# Mutating a nanobody against a DUF3630 family protein

The target was a DUF3630 family protein from Alphaproteobacteria.

Target sequence: MAVTLLPLSNGHYSLEFEPMDLPSVESAIRDHYGVPDKRQYPTSAEYRFGGCSFTFQNEWDDPCLISGSAEGDEILRNLHKALDTAN

Starting nanobody sequence: QVQLVESGGALVQPGGSLRLSCAASGRGFSILKARWYRQAPGKEREWVAYIRIKRGKLLYEDSVKGRFTISRDDARNTVYLQMNSLKPEDTAVYYCAALILGDNRVAKYWGQGTQVTVSS

This is the structural model for those sequences.
């Protein structure tokens, strides 16, 4: 599984993965933080879990999950670690 | 507000080269993903090249592979399309589209297009 933790220009992180790996990413979220709340927007969705809000973006079939906070960044690091070891 | 500005379109002979630019104006914004599209007269718009910024993922439509190269300049917040070995069938208006992150929101923006004409 090729899951990447990508630093963004705003100082926060994006969890990057292939479309085929989305079920595994969602399973990791569920296993570690519970079922996320989701809200759909025109070009993205908001995922809420672990006490944080995240932006899920899948435009052009290239999904990513973007954090907007330091707490969210730590959650993405934990998910990245969990997904990397499960491969 | 964020604007995408394309430049570099010109009239060029077959076999020639052009470099298109797509610059995002404004501060506090970053381009996450970008695509170049083109639209020839009487045809539907088609994608040409794609870049995922910082990850370095690049994709090309088959008819341009080996001739076109998408790249970026992070310092200038600009995406480029280097077009080599141009053919008359490359004649089109070229559009840049980008997914831009600002204020923790992602939105898609389009440029207004730049004309490329390949003719003897």

Every structure and binding outcome described here was predicted by computer, and none was measured.

## Step 1: R52L, A98G and L101S

Adding R52L, A98G and L101S to the binder was predicted to make binding far weaker. Binder R52 had formed a salt bridge with target E16, while A98 had only grazed target W60, and L101 target L8 and N10. The variant could not be placed reliably on the target, so the lost charge pair was only a plausible cause. The starting design remained the template, the best design so far and the basis for further mutations.

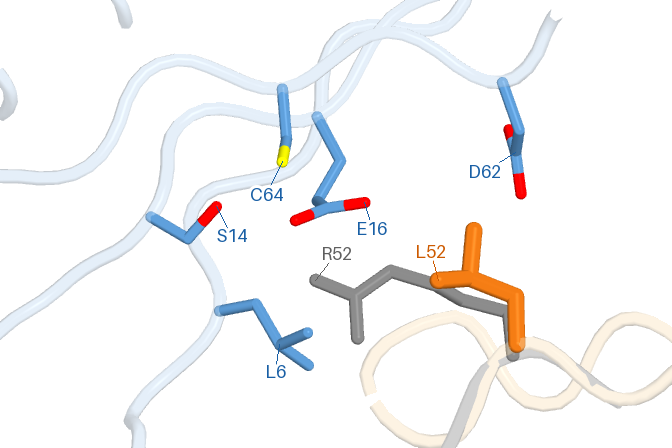
R52L overlaid on the earlier pose, with the old side chain in gray, the new one in orange and target L6, S14, E16, D62 and C64 in blue. In every panel, a dashed line is a polar contact in that particular model; the description keeps to bonds found in a majority of the models.

## Step 2: S30I

Following S30I, predicted binding to the target was greatly enhanced. In CDR1, the small serine had just brushed target S9, whereas isoleucine rested against target N10. Binder L32 and L101 also settled against target I66, and binder N104 gained a backbone hydrogen bond to target T55, although binder Y37 lost its bond to target W60. The larger nonpolar side chain may have helped seat both CDR1 and CDR3. S30I joined the template.

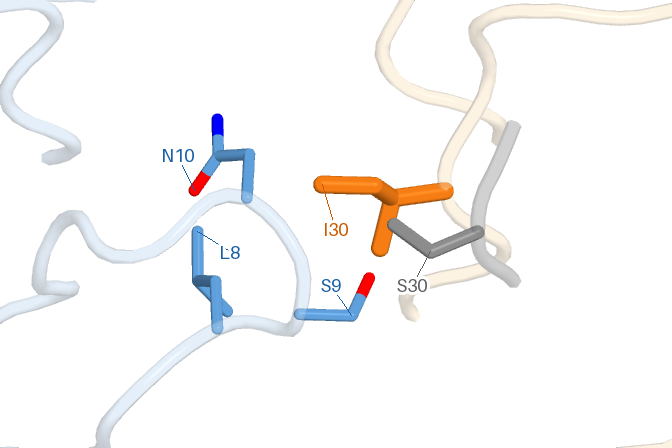
S30I beside target L8, S9 and N10.

## Step 3: R55S, L101Y and N104P

In the R55S, L101Y and N104P variant, the binder's modelled hold on the target was far weaker. R55 in CDR2 had paired with target E16, E18 and D62. In CDR3, L101 had lain against target I66, and N104 had made the backbone bond to target T55. No dependable complex emerged. Proline, which restricts the backbone and lacks an amide hydrogen, may have distorted CDR3, but its effect was not isolated.

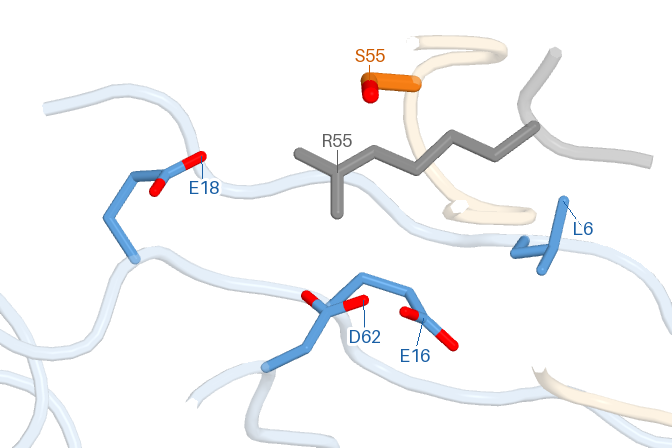
R55S with target L6, E16, E18 and D62.

## Step 4: K54S and L99P

The K54S and L99P variant's engagement with the target was predicted to fade sharply. The local contacts did not explain this. Serine met target L6 and hydrogen-bonded to E16, where lysine had made only glancing contacts, and proline kept leucine's contacts with target E59 and W60 while adding Q57. Elsewhere, binder A97 left target W60 and binder R105 lost its hydrogen bond to target Y41, so proline may have strained CDR3.

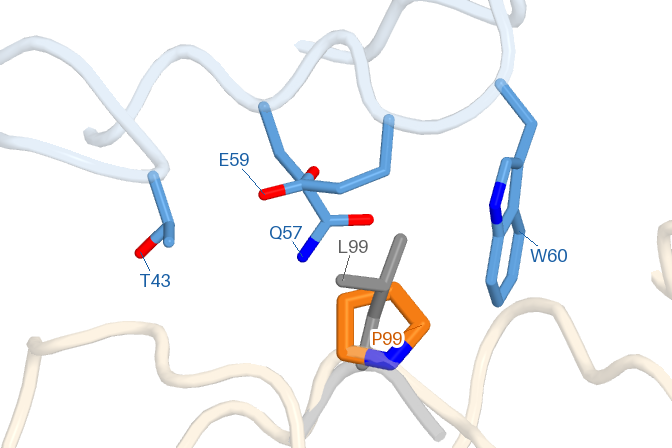
L99P among target T43, Q57, E59 and W60.

## Step 5: L99R and R105V

Once L99R and R105V were made, the computed interaction with the target was severely undermined. Binder L99 had leaned on target E59 and W60, and binder R105 had lain along target Y41 and hydrogen-bonded to it. The variant's placement was uncertain. A long, charged arginine may have fitted poorly beside the tryptophan ring, and valine's side chain could not supply the bond to the tyrosine.

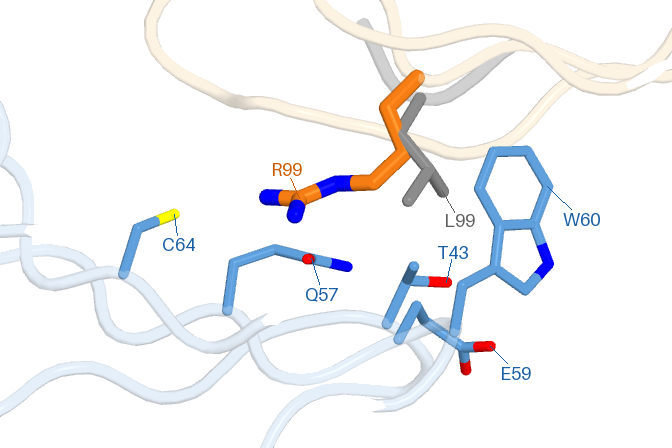
L99R overlaid on the earlier pose, near target Q57, E59 and W60.

## Step 6: N104L and V106M

Adding N104L and V106M to CDR3 weakened predicted binding. Leucine lost the backbone bond to target T55 and only skimmed T55 and G68. Methionine kept valine's contact with target Q57 but lost its backbone bond to target S44. Binder L32 and R105 also came away from target I66 and Y41, respectively. These losses suggested that changing side chains had displaced the loop's backbone.

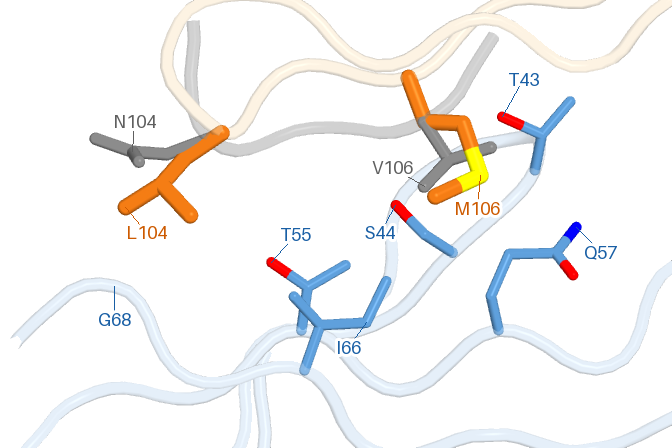
V106M and N104L with target S44, T55, Q57, I66 and G68.

## Step 7: N104V

Following N104V, computed binding was reduced. Valine retained the backbone bond to target T55, the backbone bond of binder V106 moved from target S44 to T43, and binder R52 gained a salt bridge with target D62. The contacts gave no clear cause, although a branched valine may have suited the loop's shape less well than asparagine. The template still carried S30I alone.

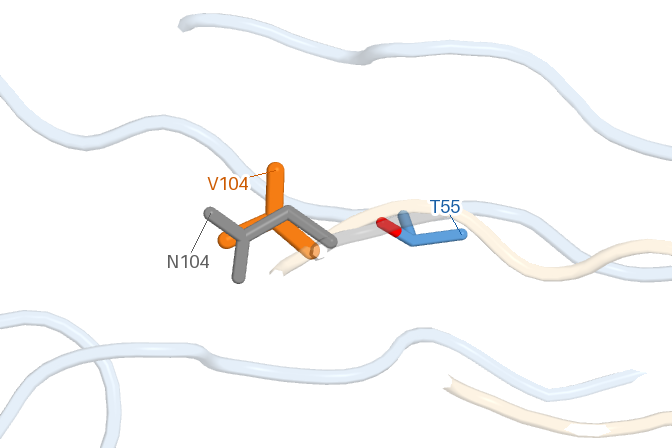
N104V next to target T55.

## Step 8: K33Y, R55S and A107Y

In the K33Y, R55S and A107Y variant, the binder's predicted hold on the target was stronger. K33 in CDR1 had touched target W60 and D62 and bonded to the backbone of E59 and D62. Tyrosine spread across target E16, Q57, W60, D62 and C64, bonding to the backbone of D62 and P63. Binder S55 traded arginine's salt bridges for a hydrogen bond to target E16, while binder R52 picked up bridges to target E18 and D62, perhaps compensating. Binder Y107, like alanine, hardly reached target T43.

The broad aromatic contact at position 33 was a plausible source of the gain, but no variant isolated it. All three mutations entered the template, showing that R55S, also part of step 3, could be tolerated in different company.

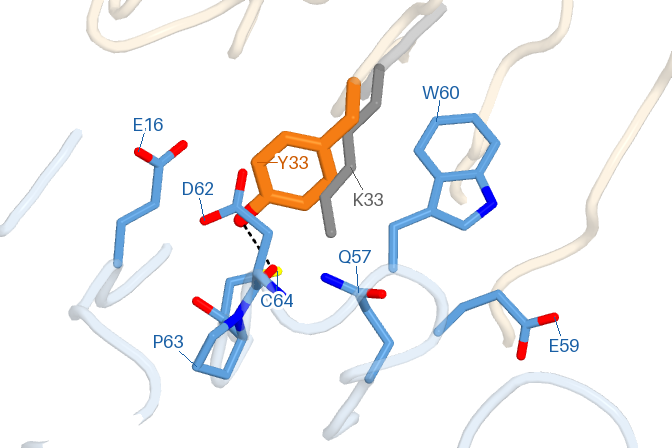
K33Y with target E16, Q57, E59, W60, D62, P63 and C64.

## Step 9: Y33N and R105P

The Y33N and R105P variant's modelled engagement with the target fell steeply. Binder Y33 had covered the patch around target W60 and D62, and binder R105 had rested on target Y41. Without a trustworthy structure, the cause could only be inferred: asparagine was probably too small to replace the ring, and proline may have bent CDR3.

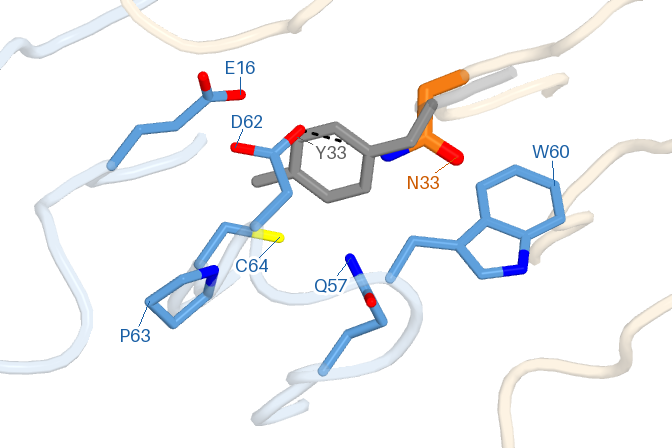
Y33N with target E16, Q57, W60, D62, P63 and C64.

## Step 10: K54T and G102L

Once K54T and G102L were made, the predicted interaction was strengthened. In CDR2, lysine had lain against target L6 and L8, whereas threonine met L6 and E16 and hydrogen-bonded to the latter. Binder Y33 gained a bond to target Q57 and lost the one to P63, and binder R52 lost its bridge to target E18. Binder position 102 made no lasting contact before or after.

Threonine's methyl and hydroxyl seemed suited to a leucine beside a glutamate. However, serine had made similar contacts alongside L99P in step 4, and L102 could have acted through loop shape, so neither mutation earned sole credit. Both were carried forward.

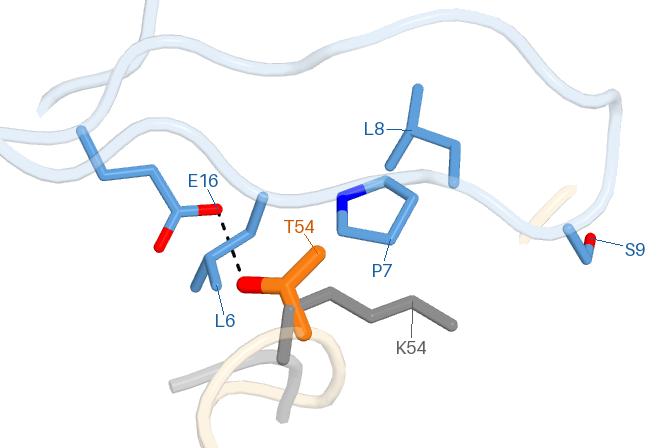
K54T beside target L6, P7, L8, S9 and E16.

## Step 11: R52H and L99G

Adding R52H and L99G was expected to make binding far weaker. Binder R52 had formed salt bridges with target E16 and D62, and binder L99 had sat against target E59 and W60. No credible binding arrangement was found. Histidine, shorter and mostly neutral, probably could not span the acidic residues, while glycine removed the nonpolar side chain altogether.

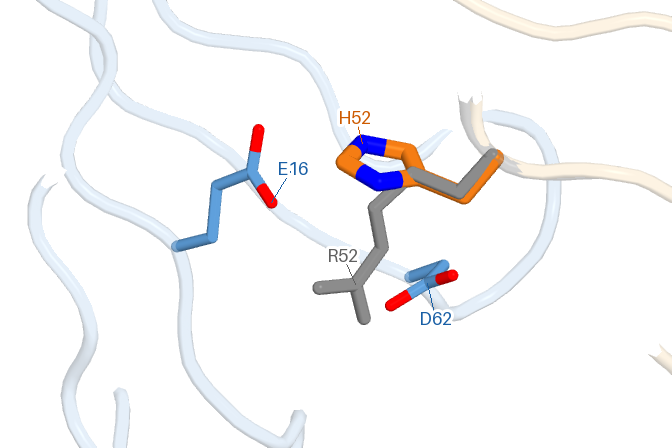
R52H overlaid on the earlier pose, with target E16 and D62.

## Step 12: Y50L

Following Y50L, modelled binding was reduced. This CDR2 tyrosine had pressed against target W60 and D62 and hydrogen-bonded to D62, whereas leucine found no consistent partner. Binder Y33 also lost its bond to target Q57 and its contact with C64. As a lone mutation, Y50L suggested that hydrophobic bulk could not substitute for a ring bearing a hydroxyl.

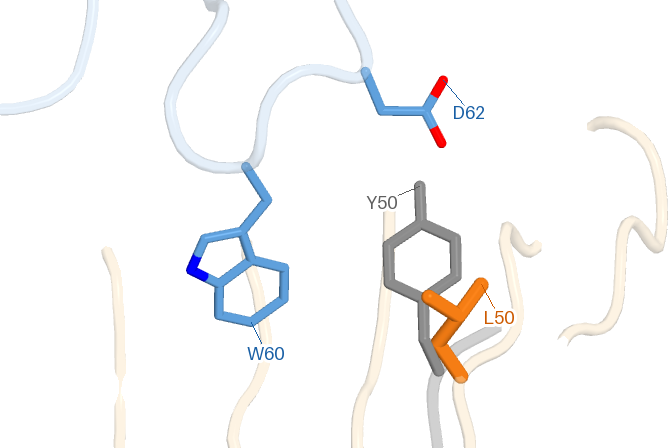
Y50L beside target W60 and D62.

## Step 13: A34M and L99N

In the A34M and L99N variant, the binder's computed hold was weaker. A34 in CDR1 had lightly touched target W60, and methionine made no stable contact. Asparagine replaced leucine's packing against target E59 and W60 with hydrogen bonds to Q57 and E59. Binder A97 also left target W60, although binder W47 reached it. The new polar bonds may not have repaid the loss of leucine's nonpolar surface, though A34M could have contributed.

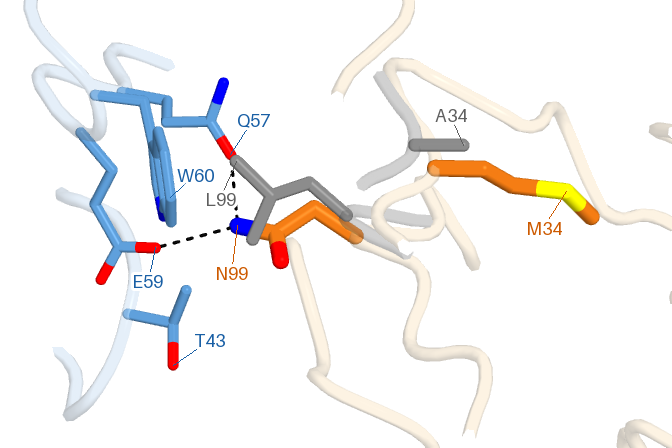
L99N and A34M with target T43, Q57, E59 and W60.

## Step 14: T54G, L101Y and K108Y

The T54G, L101Y and K108Y variant's engagement with the target was predicted to fade. Glycine gave up threonine's bond to target E16 and scarcely met L6. Binder Y101 kept the contact with target I66 and added T55, while binder Y108 exchanged a salt bridge with target E59 for a hydrogen bond to W60. Binder R52 lost its bridge to target D62. The losses at acidic residues apparently outweighed what the new rings offered.

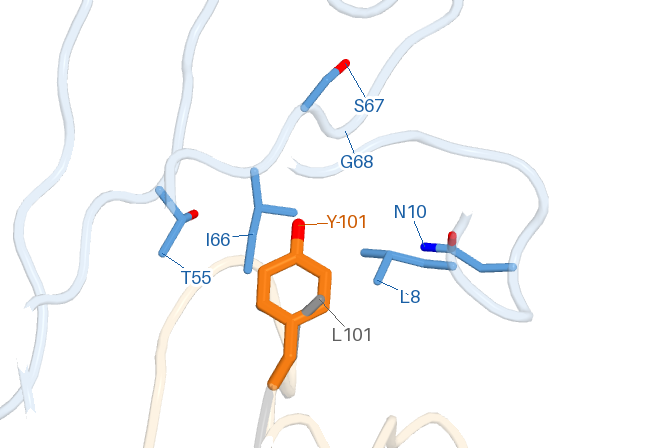
L101Y among target L8, N10, T55 and I66.

## Step 15: Y33P, K57M and L99F

Once Y33P, K57M and L99F were made, the modelled interaction was badly undermined. In the template, binder Y33 and L99 both touched target W60, and binder K57 paired with target D62. The variant could not be positioned with confidence. Proline removed the tyrosine's ring and hydroxyl, methionine removed a charge, and phenylalanine may have crowded leucine's site, but their effects could not be separated.

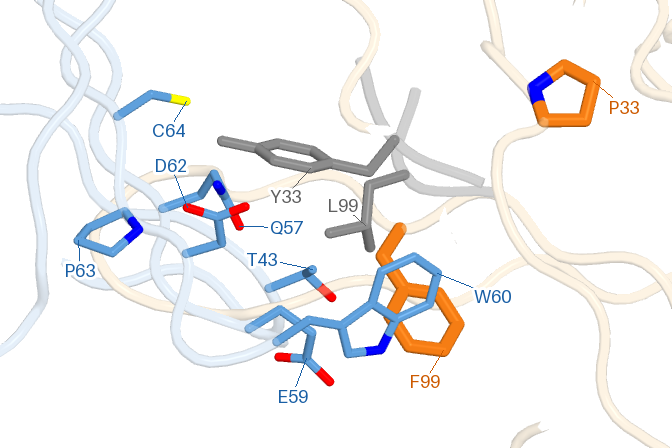
Y33P and L99F overlaid on the earlier pose, near target Q57, E59, W60, D62 and C64.

## Step 16: Y50R, N104H and Y107L

Adding Y50R, N104H and Y107L made predicted binding weaker. Arginine formed a salt bridge with target D62 but lacked tyrosine's contact with W60. Histidine preserved the backbone bond to target T55, and leucine lost a marginal contact with target T43. As in step 12, binder Y33 lost its bond to target Q57, consistent with binder Y50 supporting its neighbours in a way that a charge could not.

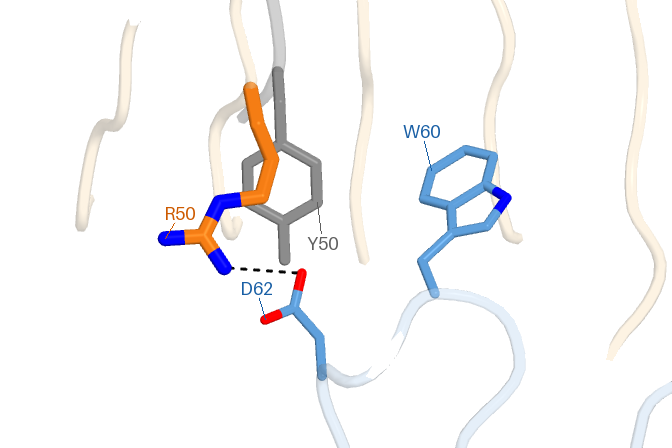
Y50R beside target W60 and D62.

## Step 17: K57I

Following K57I, predicted binding was essentially unaltered. The CDR2 lysine's salt bridge with target D62 disappeared, and isoleucine made no persistent contact. Binder R52 lost its bridge to target E16 but moved against D62, while binder T54 shifted its packing from target E16 to L8. The lysine's bridge therefore seemed dispensable, perhaps because target D62 had other partners. The template kept K57.

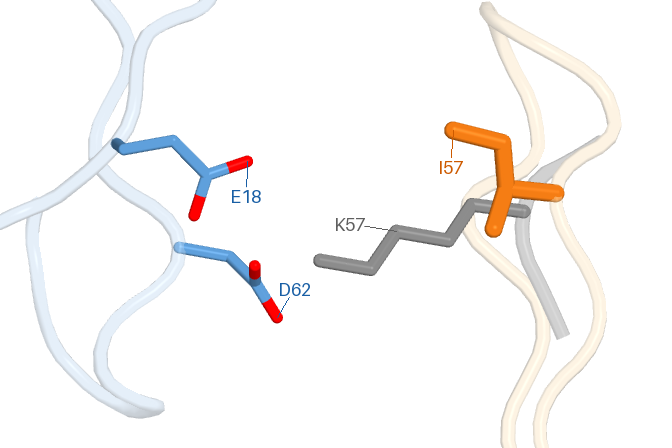
K57I with target E18 and D62.

## The resulting design

The best design overall was the template from step 10, carrying S30I, K33Y, K54T, R55S, G102L and A107Y. It was predicted to bind far better than the starting nanobody, and its interface was modelled with confidence.

Final sequence: QVQLVESGGALVQPGGSLRLSCAASGRGFIILYARWYRQAPGKEREWVAYIRITSGKLLYEDSVKGRFTISRDDARNTVYLQMNSLKPEDTAVYYCAALILLDNRVYKYWGQGTQVTVSS

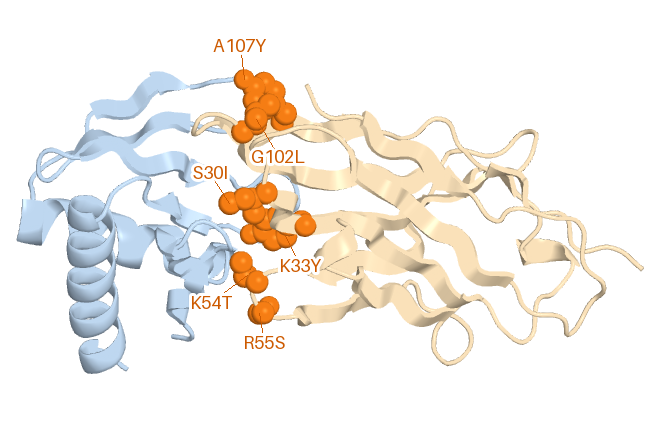
The whole final complex, with the target in pale blue, the binder in pale orange and the side chains that differ from the start as orange spheres.

## What the predictions favored

The predictions favored a binder that surrounded target W60 with aromatic and aliphatic surface, notably from Y33, Y50, A97 and L99. Tyrosine suited positions 33 and 50, probably because it could both cover that patch and form hydrogen bonds around target D62. Isoleucine at binder position 30, against target N10, gave the only gain traceable to a single mutation, and came with binder L32 and L101 resting on target I66.

The target's acidic residues were best met selectively: binder R52 paired with E16 and D62, binder K108 paired with E59, and a small polar side chain at binder position 54 bonded to E16. Positive charge appeared optional at binder positions 55 and 57. In CDR3, the favored arrangement kept N104 and V106 in backbone bonds with target T55 and S44, and R105 against target Y41.

The changes to avoid were removing the ring at binder position 50 and putting an aliphatic residue at 104. Every variant that introduced proline or replaced binder Y33, R52 or L99 was also predicted to bind worse, although each of those warnings came from combined mutations.